Q: A tyrosine on a strand of the target, a bacterial DUF2185 domain-containing protein, lies against two loops of this nanobody.

The target: MKKFFILGEQIKQLVPSDLGGCFITDRVAVDGQKIGYMYREEADRPEDSGWRFFSGDESQDYIDDLSHTGVYAVNTAANYDPDIIPYLDTPAPCMFEKVDGSHSYQKVESWS

The starting binder: EVQLVESGGGLVQAGGSLRLSCVASGITSLSAYMAWYRQPPGNERDWVATIIASFKSYADSVKGRFTVSRDNAKNTLYLQMNSLEPEDTATYYCWDRPRKIWGQGTLVTVSS

Numbering is sequential along each chain, with no antibody scheme. How are the binder's mutations judged?

A: Structures and binding effects alike are computed, not measured. Each design is compared with the baseline, the best so far.

Q: Binder Ser57 hydrogen-bonds to the backbone of target Glu109, and Lys100 forms a salt bridge with target Asp100. Do Ser57 to Lys and Lys100 to Met improve binding?

A: No, predicted binding is far worse, with no reliable pose. Losing the charge pair may contribute.

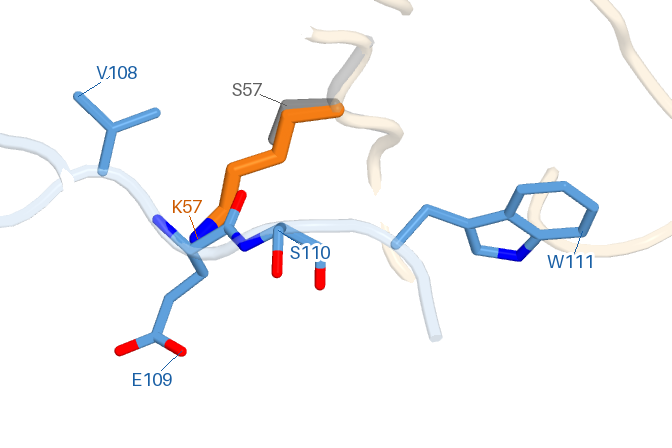
Ser57 to Lys, overlaid on the earlier pose near target Glu109 and Trp111, with the old side chain gray, the new orange and target residues blue. Dashes in these pictures mark polar contacts in a single prediction; only those that persist from model to model count as bonds in the text.

Q: Ala53 rests on target Ile63, and Pro98 on target Asp57. Do Ala53 to Thr and Pro98 to Leu damage the interface?

A: Yes, predicted binding suffers greatly. No convincing placement emerges, so crowding by the larger side chains is only a guess.

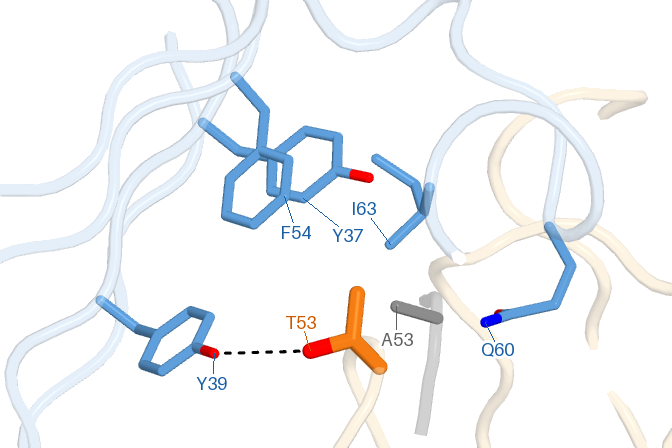
Ala53 to Thr, near target Phe54 and Ile63.

Q: Ser29 hydrogen-bonds to target Asp61, Ala32 pairs backbones with target Glu58, and Ile52 touches target Tyr37 and Met95. Do Ser29 to Asn, Ala32 to Trp and Ile52 to Tyr sacrifice strength?

A: Yes, much predicted strength is lost, and the pose is uncertain. Two new aromatic rings may be too bulky together.

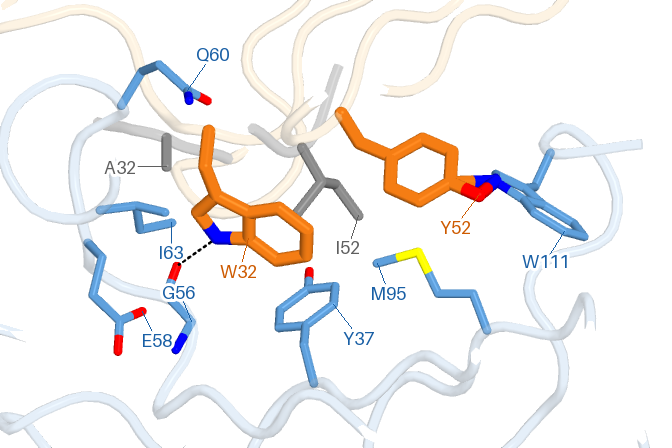
Ala32 to Trp and Ile52 to Tyr, near target Tyr37, Glu58 and Met95.

Q: Near Ser29 and its bonds to target Asp61, Ser31 grazes target residues 58 to 60. Briefly, Ser29 to Ala with Ser31 to Asn?

A: They impair predicted binding and leave the pose unresolved. Alanine lacks serine's hydrogen-bonding hydroxyl, which may matter.

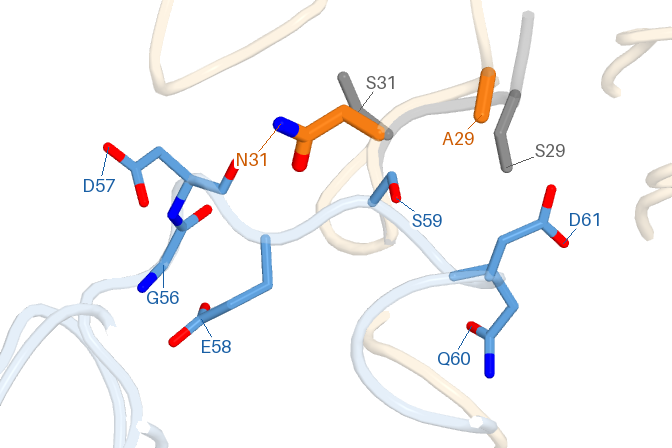
Ser29 to Ala and Ser31 to Asn, near target Gln60 and Asp61.

Q: Leu30 pairs backbones with target Gln60, while Ile52 lies against target Tyr37 and Met95. How do Leu30 to Met and Ile52 to Met rate for affinity?

A: Positive, by prediction, and both enter the baseline. Met30 keeps the backbone bond, and Met52 meets target Tyr37 and Phe54. Binder Ser29 and Asn72 gain hydrogen bonds to target Gln60 and Asp61, respectively. Flexible methionine may fit the aromatic patch better, though neither mutation is tested alone.

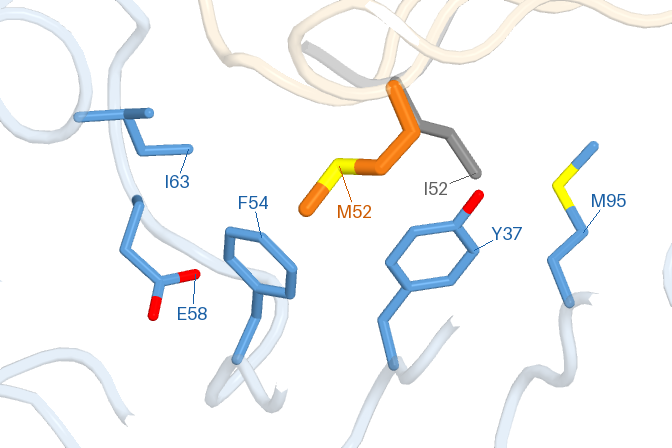
Ile52 to Met, near target Tyr37 and Phe54.

Q: Thr28 skims target Asp61, and Arg97 in CDR3 forms a salt bridge with target Asp100. Do Thr28 to Ile and Arg97 to Gly help?

A: No, modelled binding is worse. Both new residues make little contact, and binder Lys100 also loses its salt bridge. This acidic patch probably favors a positive partner.

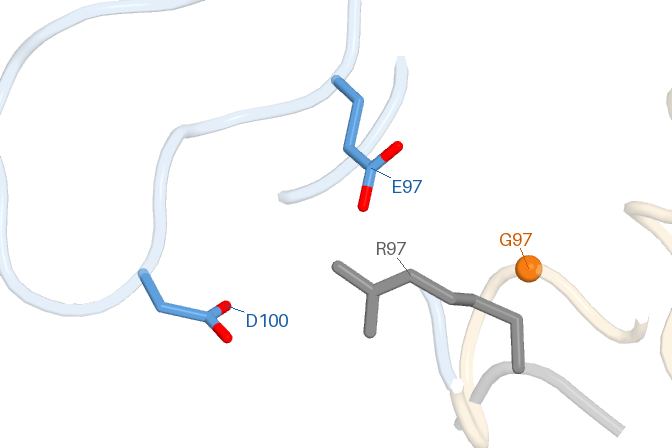
Arg97 to Gly, near target Glu97 and Asp100.

Q: Ala32 bonds to the backbone of target Glu58, while Tyr33 touches target Tyr37 and hydrogen-bonds to target Glu97. Do Ala32 to Val and Tyr33 to Phe harm the interface?

A: No, binding is expected to hold about level, and the baseline stays. Val32 adds target Ile63, and Phe33 trades target Glu97 for Phe54, but binder Met52 leaves target Tyr37. Gains and losses may cancel.

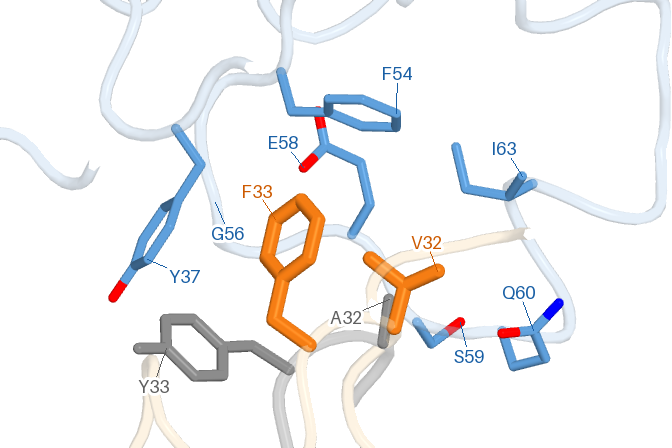
Tyr33 to Phe and Ala32 to Val, near target Tyr37, Phe54 and Ile63.

Q: Ser29 bonds to the target backbone at Gln60 and Asp61, Ser31 brushes target Ser59, and Ser54 hardly reaches target Tyr39. Do Ser29 to Asn, Ser31 to Val and Ser54 to Asp cost strength?

A: Yes, predicted strength falls sharply. Without a trustworthy pose, contacts cannot say why.

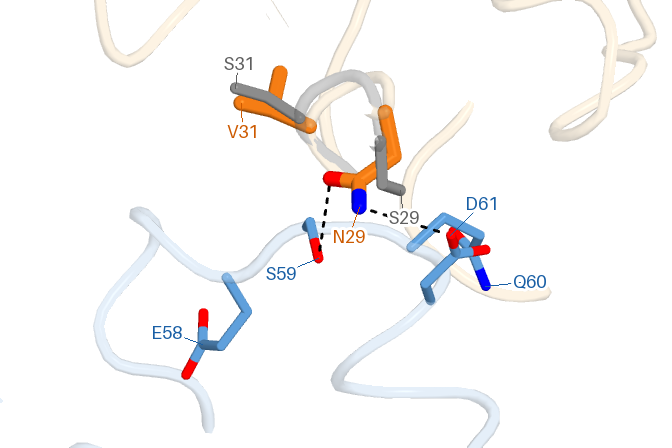
Ser29 to Asn and Ser31 to Val, near target Gln60 and Asp61.

Q: Ser29 still has those bonds, Tyr33 meets target Tyr37 and Glu97, and Tyr58 has no lasting contact. What do Ser29 to Asn, Tyr33 to Phe and Tyr58 to Met do?

A: They greatly improve predicted binding, and all join the baseline. Phe33 lies against target Tyr37, Phe54 and Gly56, and binder Arg97 gains target Tyr37 and Val108. Asn29 touches target Asp61 without hydrogen bonding, while Met58 makes no steady contact. Better nonpolar packing is plausible, but Phe33 brings no gain alongside Val32, so credit belongs to the combination.

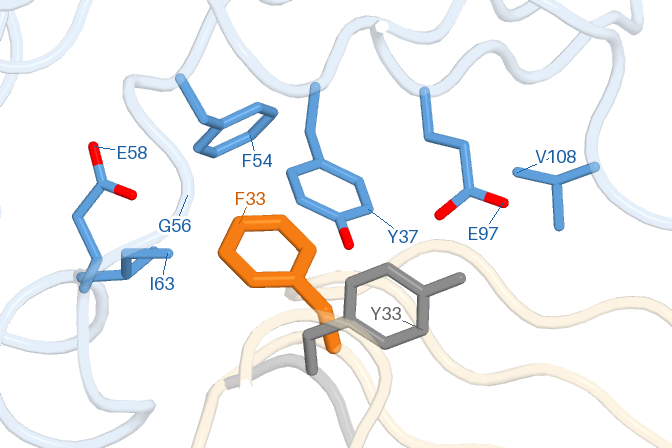
Tyr33 to Phe, near target Tyr37, Phe54 and Gly56.

Q: Asn29 touches target Asp61, Arg97 pairs with target Glu97, and both Arg97 and Pro98 lean on target Tyr37. How would you rate Asn29 to Tyr, Arg97 to Asp and Pro98 to Asn?

A: Strongly negative for predicted affinity. Tyr29 shifts to target Ser59, Asn98 makes little contact, and binder Lys100 loses its salt bridge. Asp97 hydrogen-bonds to target Tyr37 but sits near target Glu97, suggesting charge repulsion.

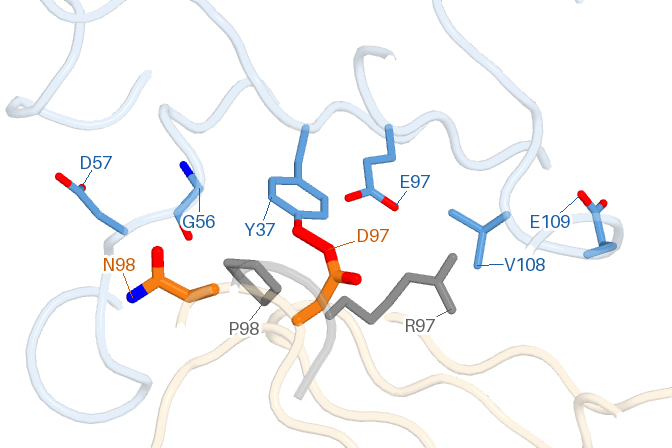
Arg97 to Asp and Pro98 to Asn, near target Tyr37 and Glu97.

Q: Asn29 rests on target Asp61, and Lys56 has no stable partner. Do Asn29 to Ser and Lys56 to Asn make it bind better?

A: Yes, predicted binding rises, and this becomes the baseline. Ser29 hydrogen-bonds to target Asp61, while Asn56 grazes target Trp111 and binder Phe55 now settles against that ring. Either the bond or the aromatic contact could explain the gain.

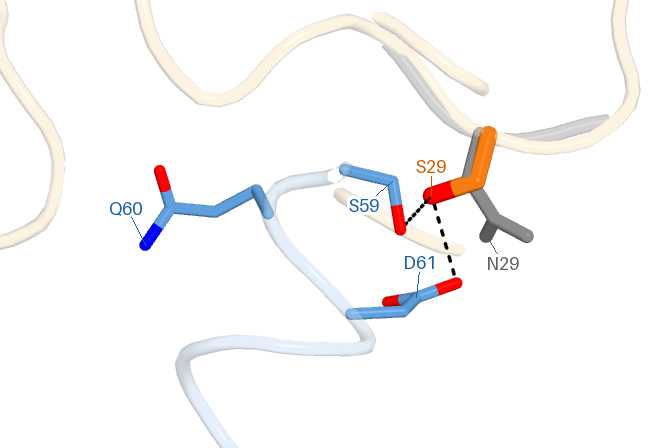
Asn29 to Ser, near target Asp61.

Q: Phe33 covers target Tyr37, Phe54 and Gly56, and Lys100 pairs with target Asp100. Would Phe33 to Gln and Lys100 to Arg damage the interface?

A: Yes, binding is predicted to suffer badly. Arg100 keeps the salt bridge. Gln33 hydrogen-bonds to target Glu97 but loses target Phe54 and Gly56, and binder Met52 loses target Met95 and Val108. A polar bond seems a poor substitute for the ring's packing.

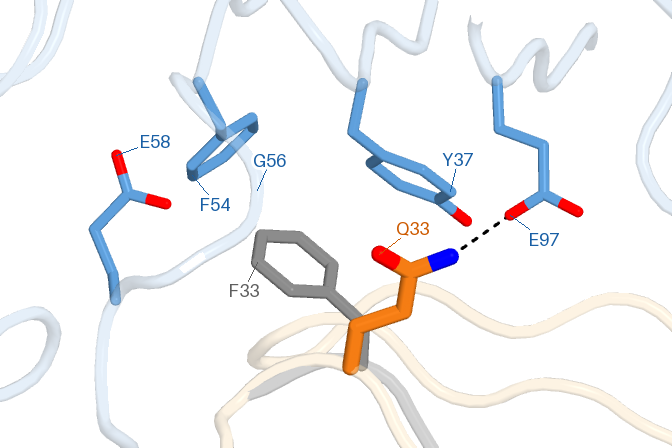
Phe33 to Gln, near target Tyr37, Phe54 and Glu97.

Q: Ser29 bonds to target Asp61, and Phe55 in CDR2 nestles among target Tyr39, Glu41, Met95 and Trp111. Do Ser29 to Met and Phe55 to Leu sacrifice strength?

A: Yes, modelled strength drops steeply. Met29 touches target Ser59 and Asp61 without hydrogen bonding, and Leu55 retains only target Tyr39. Binder Met30 loses its backbone bond and Lys100 its salt bridge. Leucine may be too small to span the patch.

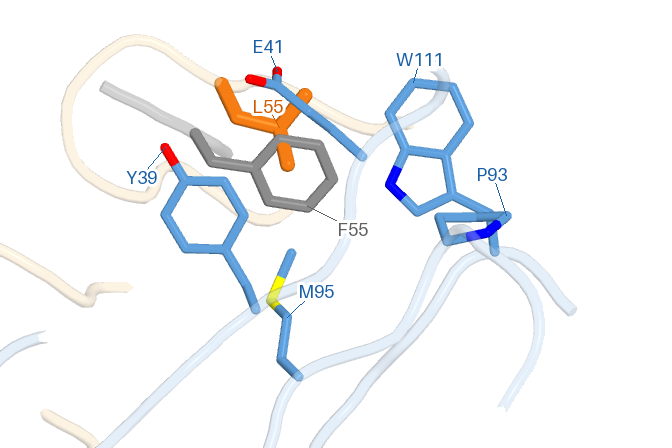
Phe55 to Leu, near target Tyr39, Met95 and Trp111.

Q: With Phe55 in that patch, Met30 bonds to target Gln60, and Ala53 touches target Phe54 and Ile63. Briefly, Met30 to Leu, Ala53 to Gly and Phe55 to Tyr?

A: They severely impair predicted binding. Leu30 lacks the backbone bond, Gly53 scarcely reaches the target, and Tyr55 loses target Trp111. Leucine makes that bond in the starting design, so the missing methyl or added hydroxyl may be shifting the fit.

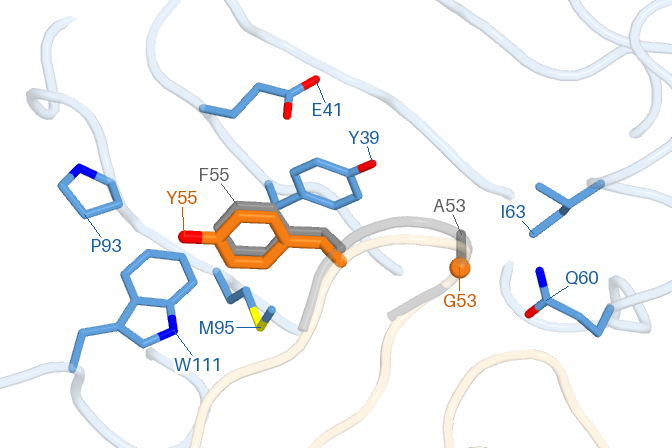
Phe55 to Tyr and Ala53 to Gly, near target Tyr39, Ile63 and Trp111.

Q: Met30 bonds to target Gln60, Met52 touches target Tyr37, Tyr39, Met95 and Val108, and Ser57 meets target Ser110 and Trp111. Are Met30 to Pro, Met52 to Phe and Ser57 to Arg positive, negative or null?

A: Negative for expected affinity. Pro30 keeps the bond, and Phe52 adds target Met38. Arg57 moves to target Pro93 and Met95, and binder Phe55 loses target Trp111. Leaving that tryptophan may outweigh the added packing.

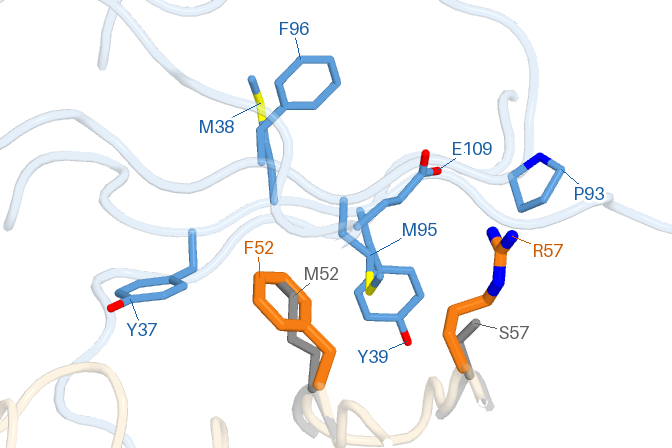
Met52 to Phe and Ser57 to Arg, near target Tyr37, Pro93 and Met95.

Q: Phe33 sits on target Tyr37, Phe54 and Gly56, and Ser57 on target Ser110 and Trp111. Do Phe33 to Gly and Ser57 to Phe improve binding?

A: No, computed binding is far worse, with no dependable pose. Removing one ring may leave a cavity, while adding the other may cause crowding.

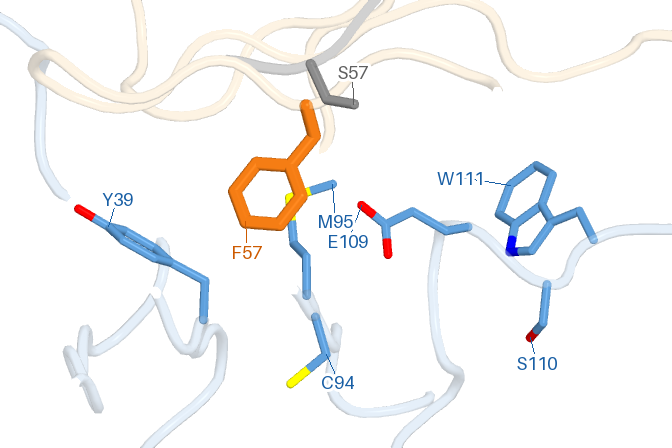
Ser57 to Phe, near target Ser110 and Trp111.

Q: Which design comes out best?

A: The one carrying Leu30 to Met, Tyr33 to Phe, Ile52 to Met, Lys56 to Asn and Tyr58 to Met, with Ser29 restored. It is predicted to bind far better than the start, with a confidently modelled interface.

Its sequence: EVQLVESGGGLVQAGGSLRLSCVASGITSMSAFMAWYRQPPGNERDWVATIMASFNSMADSVKGRFTVSRDNAKNTLYLQMNSLEPEDTATYYCWDRPRKIWGQGTLVTVSS

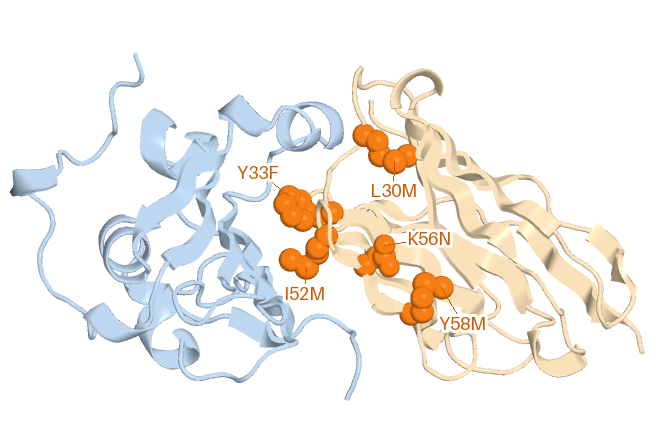
The final complex, with the target pale blue, the binder pale orange and side chains that differ from the start as orange spheres.

Q: What does this target want from a binder?

A: The predictions favor a nonpolar center: Phe33 against target Tyr37 and Phe54, flexible Met52 across target Tyr37, Tyr39, Met95 and Val108, small Ala53 by target Ile63, and Phe55 reaching target Trp111. Around it, they favor Ser29 bonding to target Asp61, backbone bonds from binder positions 30 and 32, and a small Ser57. Positive Arg97 and Lys100 complement target Glu97, Glu109 and Asp100.

They disfavor losing the rings at binder positions 33 and 55, enlarging 57, or removing CDR3's positive charges. Since every design combines mutations, each single-position preference remains an inference.